The target is shikimate kinase from Persephonella sp.

Target sequence: MRIYLIGFMGSGKSSVGKLLADRLGYRFIDTDLEIEKDTGLKIRDIFKIYGEDYFRDLEKKKIKELSSLDNVVIATGGGLPANKENLKVMKDTGKVVWLNIDFNTFLDRVSGDENRPLLKEDIDKLKIRFEDRKKFYSQANIKVSNDNSVSIEEVVERIIKELKE

Starting minibinder sequence: QELVKMDFEGREVSAYDENGELIFKLKFSEDDESAFSFLHAKASAVSEIPDSDNVLYVTEDAFKELFDDFLKFI

Predicted structure:
Amino acid sequence: MRIYLIGFMGSGKSSVGKLLADRLGYRFIDTDLEIEKDTGLKIRDIFKIYGEDYFRDLEKKKIKELSSLDNVVIATGGGLPANKENLKVMKDTGKVVWLNIDFNTFLDRVSGDENRPLLKEDIDKLKIRFEDRKKFYSQANIKVSNDNSVSIEEVVERIIKELKE
Amino acid sequence: QELVKMDFEGREVSAYDENGELIFKLKFSEDDESAFSFLHAKASAVSEIPDSDNVLYVTEDAFKELFDDFLKFI
């Protein structure tokens, strides 16, 4: 089986994906790390040398390549599923699991403190982007909450239950 | 003319205005390496100090533009 983890930044795709893969006896793959391995470049340097469009093309090629593997858990970058072609490849070749968090959980994870040193204007822009991304993530086969009220073990157990159904 | 100091330490980005006041802070998990790397690369490309690594100085206009680019990326 191929399992794709999608979700906004701060949703815990790698940490959940690693434990899920371990529980299933599957290989864990992070698309960003695979791109670094294939290019021999850090992602920062890919952006500096080639730009974002080149990186997005690498993501598209990587997801097509990984779609032929078996017994894998694949964590994707937050923007990879925000492409209709990439989302179709994932849905056609495996189970897409959305790790869902609410906006306040997102803010708490990315700010790290209660005073949230961000301007209200920047928070509003982040919320618009967060909600816009849900248009893609909601097309997943499975939706599982990863808010602070649940442990990582509970999240993984929920995913395994949904996969059996 | 006015510079924003951006500090890329660990997987955190902090930005300070010309008075040294913190105006922006984001913390990235290991899951979000591409988002952190994108922001770092965009800031490096427009930094007023060439070849600087983790402490970068950008204009206020450049800072607003790279934040908007970051929002489009994520």

All structures here were computed rather than measured, as was the verdict on whether each mutation strengthened, weakened or preserved binding.

Binding was examined for the Phe28 to Met mutant, and the prediction was parity with the starting design. Phe28, in a binder loop, lay against the target's Met9, and methionine kept that contact, suggesting that a long, flexible hydrophobic chain could stand in for the ring. The binder's Phe70 also reached Met9, while its Asp32 lost a hydrogen bond to the target's Gly10. The mutation was not kept.

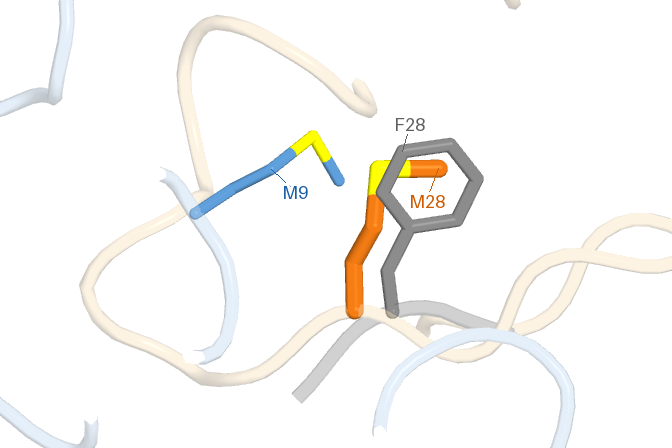
Phe28 to Met beside the target's Met9, with the old side chain gray, the new one orange and target residues blue. Each close-up shows one of several predicted models, with close polar atoms joined by dashes; some don't hold up in repeat predictions, and the text doesn't count them.

The mutant combining Ala35 to Leu with Leu71 to Phe looked, in the prediction, like a far worse binder than the starting design. Ala35, in the binder's first helix, had only grazed the target's Met9. Leu71, in the second helix, had rested against the target's Lys125 and Leu126, its backbone hydrogen-bonded to Arg129. The mutant could not be placed reliably on the target. Both side chains grew, so crowding was plausible, but neither could be blamed alone.

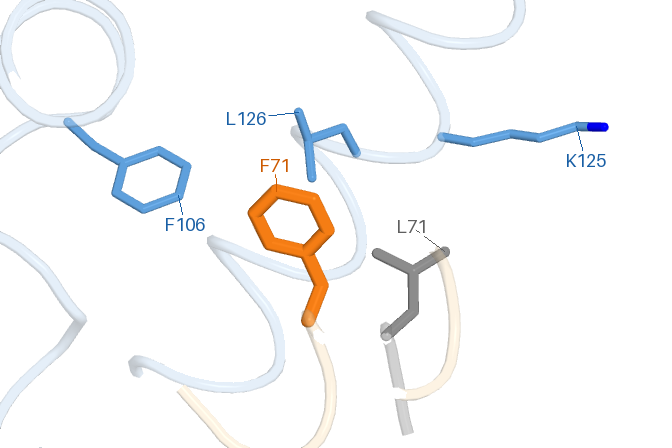
Leu71 to Phe, with the target's Phe106, Lys125 and Leu126.

With Phe28 to Val and Phe38 to Tyr, the predicted grip on the target was looser than before. In the first helix, Tyr38 preserved the phenylalanine's contacts with the target's Phe47 and Glu52 and added a hydrogen bond to Glu52. The short Val28, however, scarcely reached the target's Met9. Lost hydrophobic contact may have outweighed the new bond, though the two effects were not separated.

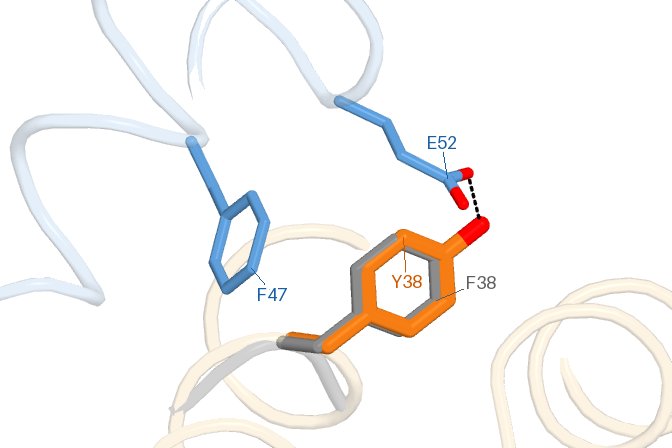
Phe38 to Tyr, with the target's Phe47 and Glu52.

For Leu22 to Val together with Ala35 to Ile, computed binding was level with the starting design. Shortening loop residue 22 nearly removed its contact with the target's Pro117, whereas Ile35 now pressed against the target's Met9. These changes may have offset each other. Position 35 could evidently hold something larger than alanine, but the pair was not carried forward.

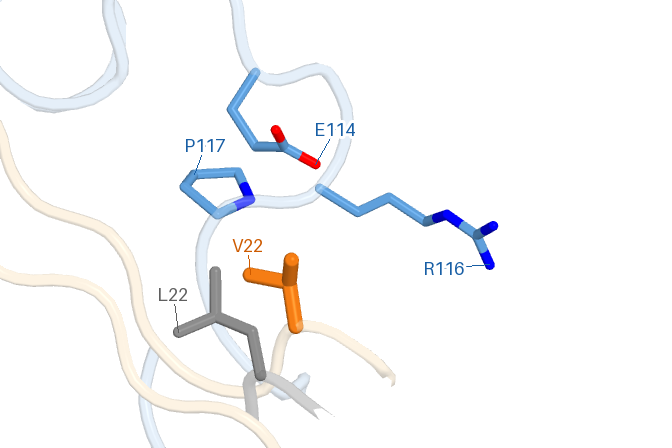
Leu22 to Val, with the target's Glu114, Arg116 and Pro117.

The Ile74 to Trp mutant was predicted to be a far worse binder than the starting design. Ile74, the binder's C-terminal residue, had nestled against the target's Phe8 and Met9 while its backbone hydrogen-bonded to Arg133. With tryptophan, no trustworthy binding arrangement emerged. The indole was probably too large for a space that suited a compact, branched side chain.

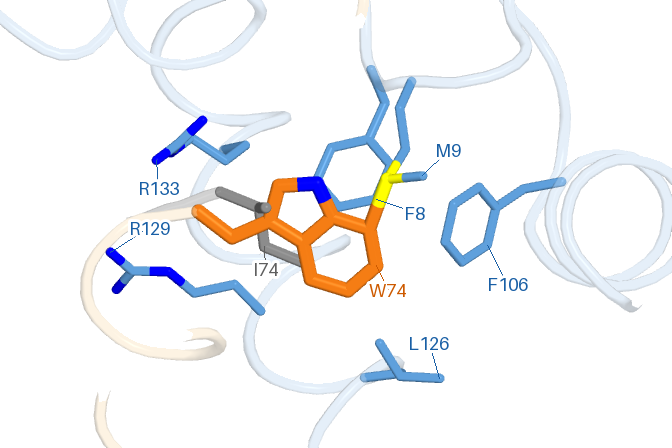
Ile74 to Trp, with target residues including Phe8, Met9, Arg129 and Arg133.

After Lys72 to Trp, the modelled grip was looser than before. Lys72, near the end of the binder's second helix, had used its backbone to hydrogen-bond to the target's Arg129 and Arg133. Tryptophan kept the Arg129 bond and leaned on that side chain, but the Arg133 bond disappeared. Since the original contacts ran through the backbone, the bulky ring may have cost more by disturbing the helix end than it gained in packing.

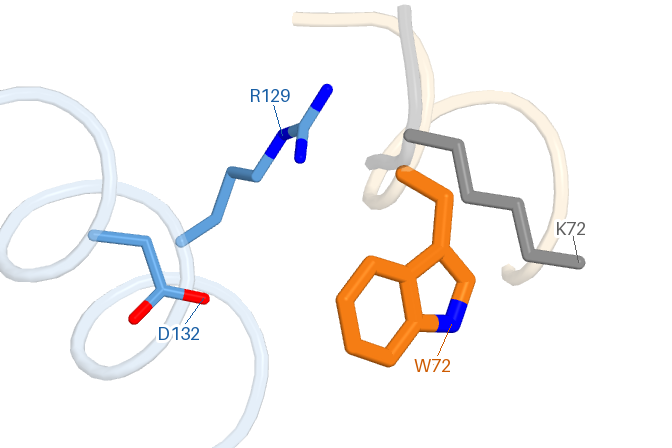
Lys72 to Trp, with the target's Arg129 and Asp132.

Pairing Glu30 to Leu with Phe73 to Val gave a predicted loss in binding relative to the starting design. The binder's loop residue Glu30 had formed a salt bridge with the target's Lys18, and leucine found no lasting partner. Phe73, in the second helix, had sat among the target's Phe47, Glu52, Phe55 and Arg56. Valine gave up all of these, retaining only a backbone hydrogen bond to Arg133. Losing either the charge pair or the aromatic packing could have explained the result.

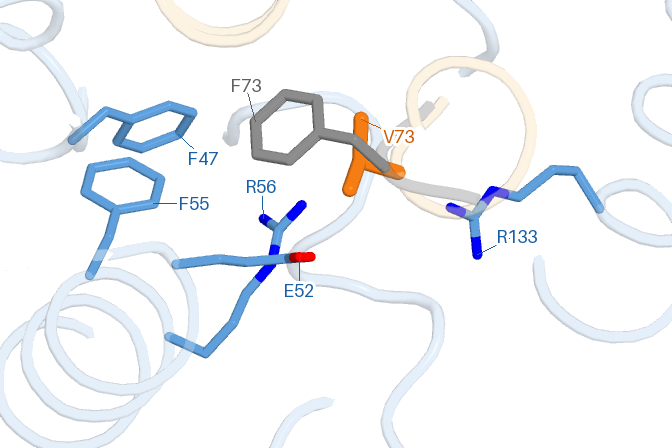
Phe73 to Val, with the target's Phe47, Glu52, Phe55, Arg56 and Arg133.

The His40 to Lys mutant looked, computationally, neither better nor worse than the starting design. His40, in the first helix, had lain against the target's Arg44 and hydrogen-bonded to it. Lysine instead put a positive charge near that arginine, which should be unfavorable, so the contacts did not readily explain the tie. Perhaps the flexible chain could turn toward solvent. Histidine was retained.

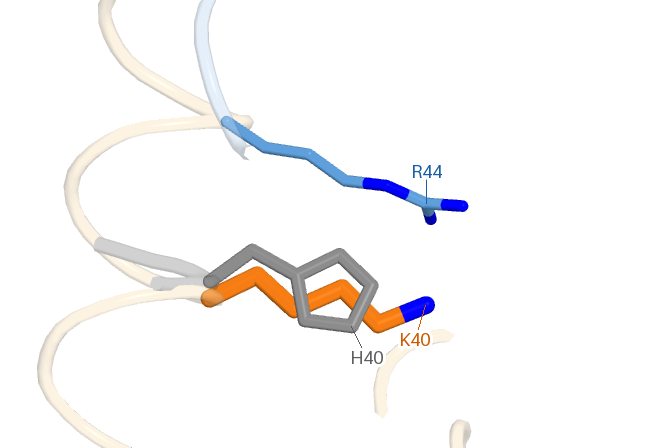
His40 to Lys, with the target's Arg44.

With Phe67 to Tyr, the expected grip was no tighter or looser than before. Phe67, in the second helix, had touched the target's Asp122. Tyrosine kept that contact, reached Lys125 and hydrogen-bonded to the Asp122 backbone, while the binder's His40 lost its bond to the target's Arg44. A new hydrogen bond often just replaces one to water, which may be why nothing was gained. The mutation was set aside.

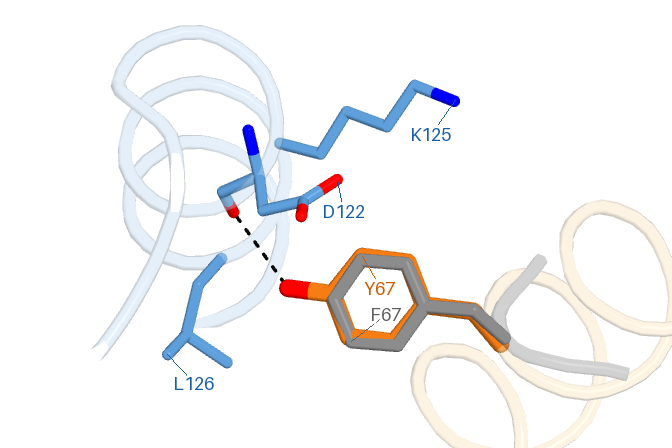
Phe67 to Tyr, with the target's Asp122, Lys125 and Leu126.

For the Asp32 to Ile mutant, the computed result was a large loss in binding relative to the starting design. The binder's Asp32, in the loop before the first helix, had lain against the target's Met9 and hydrogen-bonded to the backbone of Gly10. Isoleucine has no side-chain group that can make such a bond, and the mutant had no dependable placement on the target. The site appeared to need a small polar partner.

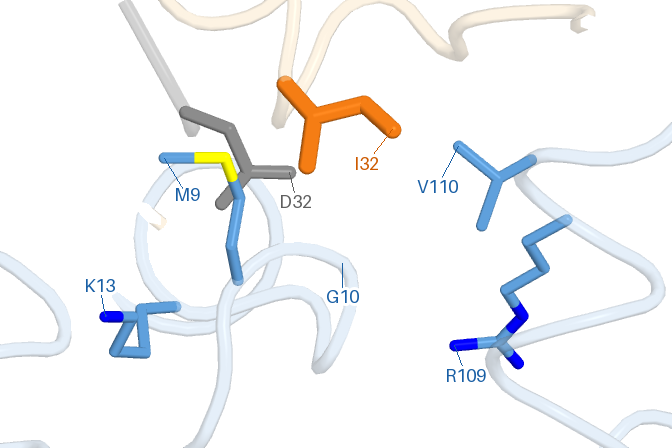
Asp32 to Ile, with target residues including Met9, Gly10 and Lys13.

The Asp32 to Tyr mutant looked, by prediction, like a far worse binder than the starting design. Again no credible complex was obtained. Tyrosine can hydrogen-bond, but its hydroxyl is neutral and sits at the far end of a large ring. Taken with isoleucine, this suggested that the pocket by the target's Gly10 favored aspartate's short reach, its negative charge, or both.

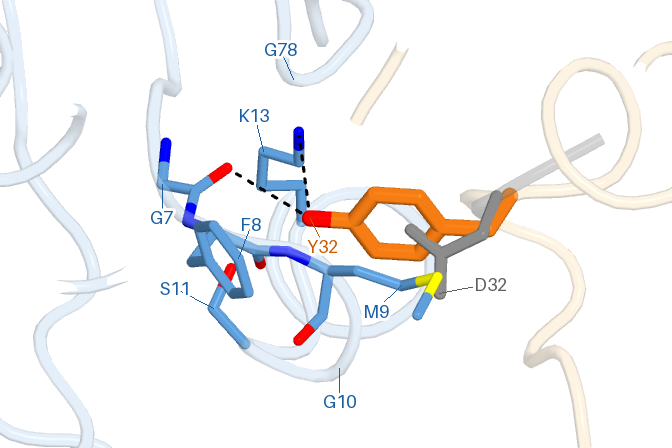
Asp32 to Tyr, with target residues including Phe8, Met9, Gly10, Lys13 and Gly78.

With Asp31 to Lys and Phe38 to Leu, the predicted grip was much looser than before. The binder's loop residue Asp31 had lain against the target's Gly12 and Ser14 and hydrogen-bonded to the backbone of Lys13 and Ser14. This glycine-rich stretch of the kinase normally cradles nucleotide phosphates, so a positive side chain would be expected to suit it poorly. Leu38 also removed the ring beside the target's Phe47. The mutant's position was too uncertain to apportion the damage.

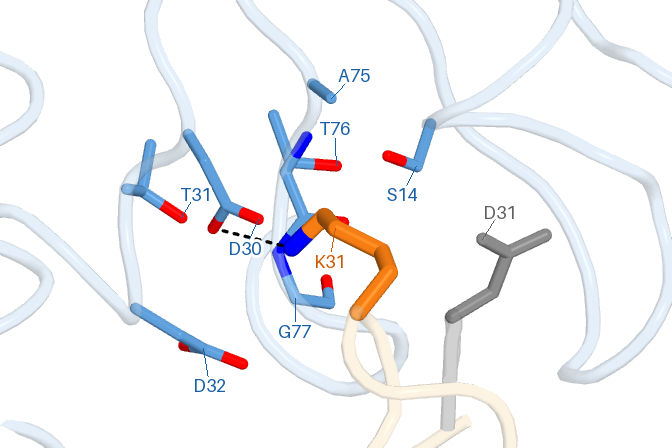
Asp31 to Lys, with target residues including Ser14, Asp30, Thr31 and Asp32.

Binding was computed for Phe28 to Tyr, and the result was a large loss relative to the starting design. Although only a hydroxyl was added, the loop residue no longer held any steady contact with the target, and the binder's Ala35 settled against the target's Met9 instead. Given that methionine had been tolerated, the site seemed to want a nonpolar side chain more than an aromatic one.

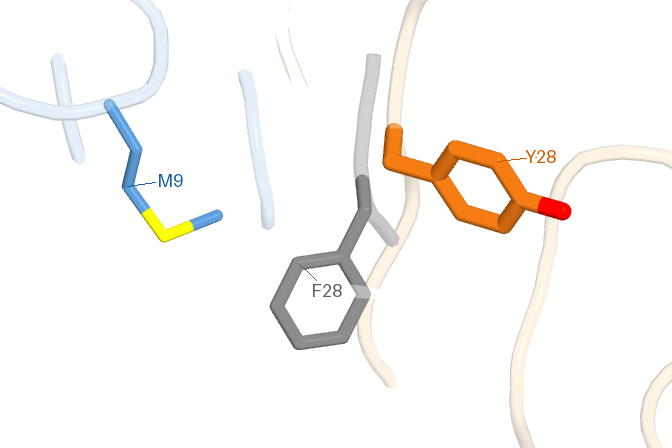
Phe28 to Tyr, with the target's Met9.

The Asp68 to Trp mutant appeared, in the model, to be a worse binder than the starting design. Asp68, in the second helix, had made a salt bridge with the target's Lys125, and tryptophan offered no stable contact in its place. The binder's first helix also lost contacts with the target's Ile43 and Arg44. Charge pairing apparently served this spot better than hydrophobic bulk.

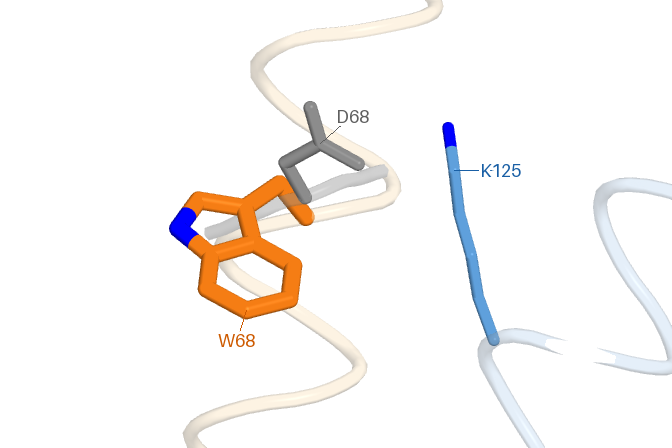
Asp68 to Trp, with the target's Lys125.

After Glu33 to Arg, the predicted grip was tighter than before. Glu33, at the start of the binder's first helix, had made no persistent contact. Arginine formed a salt bridge with the target's Asp30 and lay along the target's Asp32, Leu33 and Ile43. This patch is acidic, so removing a repelled glutamate may have mattered as much as adding the new contacts. The mutant became the best design so far, and Arg33 was carried forward.

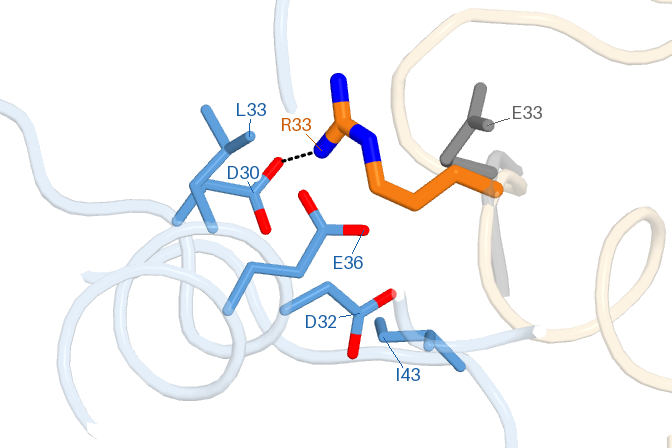
Glu33 to Arg, with the target's Asp30, Asp32, Leu33, Glu36 and Ile43.

For Phe28 to Asn, the calculation gave a large loss in binding relative to the best design so far. The small polar side chain lost the contact with the target's Met9 and found no other. Neighboring contacts shifted too, with the binder's Lys27 no longer resting on the target's Val110 and its Arg33 leaving the target's Ile43. All the substitutions at position 28 were consistent with a need for a sizeable, nonpolar side chain.

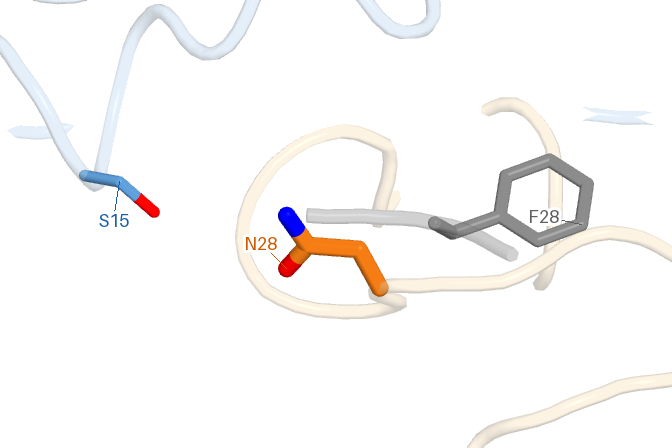
Phe28 to Asn, with the old binder superimposed on the new pose and the target's Ser15 drawn.

The mutant carrying Phe24 to Val and Arg33 to Asn was predicted to be neither better nor worse than the best design so far. In the binder's third strand, Val24 still touched the target's Leu118 but lost a backbone hydrogen bond to Pro117. Asn33 gave up the salt bridge and only brushed the target's Asp32, Glu36 and Ile43. New contacts from the binder's Leu22 and Lys25 to the target loop spanning Gly112 to Arg116 may have compensated, or simply lacking an acid at 33 may have been enough. Phe24 and Arg33 stayed.

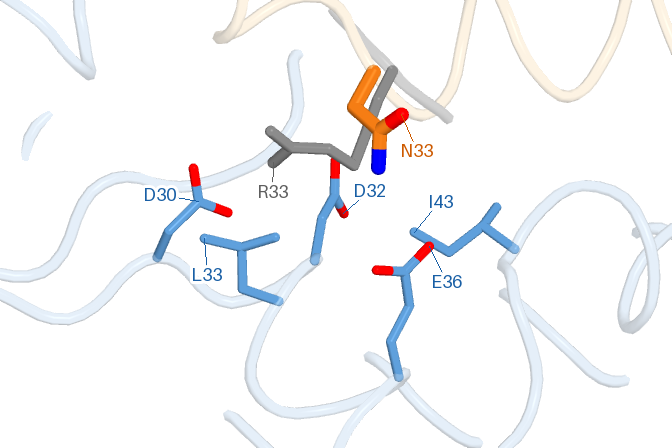
Arg33 to Asn, with the target's Asp30, Asp32, Leu33, Glu36 and Ile43.

With Lys25 to Phe and Ser44 to Glu, the modelled grip was tighter than before. Lys25, in the third strand, had rested on the target's Pro117. Phenylalanine lay against the target's Ser111 and Arg116, with a backbone hydrogen bond to Pro117, and removed a positive charge near that arginine. In the first helix, Ser44 had lacked a steady partner, whereas glutamate formed salt bridges with the target's Arg44 and Lys48. Both mutations made chemical sense, but neither was tested alone. Both were kept in the new best design so far.

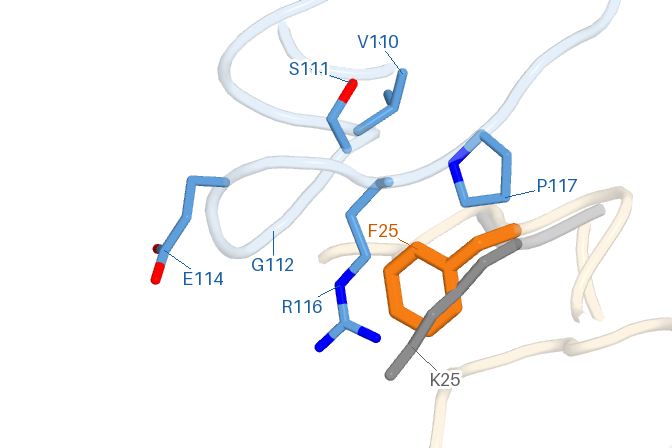
Lys25 to Phe, with target residues including Ser111, Arg116 and Pro117.

For Glu60 to Lys together with Lys72 to Ser, predicted binding matched the best design so far. Position 60, in the second helix, stayed clear of the target with either charge. Ser72 preserved the lysine's backbone hydrogen bond to the target's Arg129, as expected of a contact that needs no particular side chain. Neither mutation was adopted.

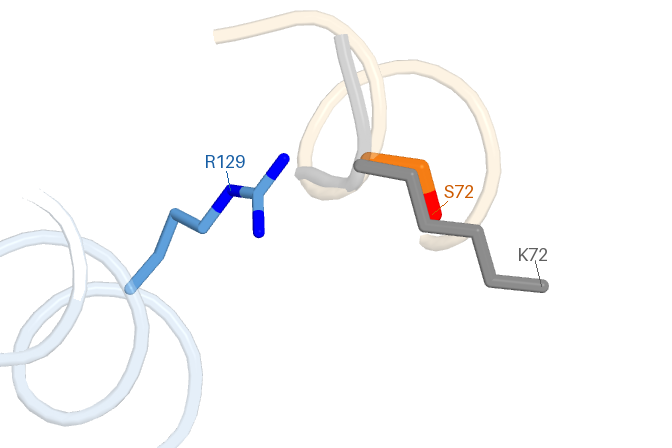
Lys72 to Ser, with the target's Arg129.

The best design overall carried Lys25 to Phe, Glu33 to Arg and Ser44 to Glu. It was predicted to bind better than the starting design, with a confidently modelled interface.

Final sequence: QELVKMDFEGREVSAYDENGELIFFLKFSEDDRSAFSFLHAKAEAVSEIPDSDNVLYVTEDAFKELFDDFLKFI

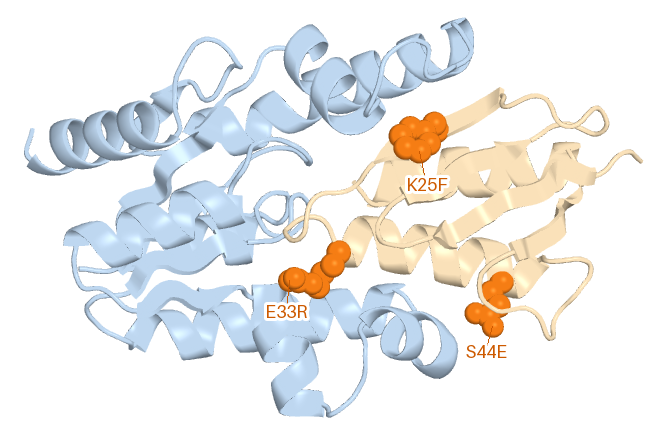
The final complex, with the target pale blue, the binder pale orange and the side chains that differ from the start shown as orange spheres.

The predictions favored a binder that met the target's Phe8 and Met9 with well-fitted hydrophobic side chains: Phe or Met at binder position 28, and Ile rather than Trp at 74. They favored Asp at binder position 32 against the target's Gly10 backbone. Asp31 beside the target's Lys13 and Ser14, Phe38 and Phe73 around its Phe47, and Leu71 against its Leu126 also looked worth keeping, although these were changed only in pairs.

Around that core, the predictions favored complementary charges. That meant an acid at binder position 68 for the target's Lys125, and probably at 30 for its Lys18 and at 44 for its Arg44 and Lys48. Position 33, facing the target's acidic patch, did better with Arg than Glu, and neutral Asn may suffice. Phe at 25 suited the target's Arg116, though its benefit was not separated from that of Glu44.

The changes to avoid, on these predictions, were polar groups at binder position 28, bulky or hydrophobic replacements at 32, and tryptophan at 68, 72 or 74. Extra hydrogen bonds from tyrosine at 38 or 67 came with no predicted gain in the mutants that carried them.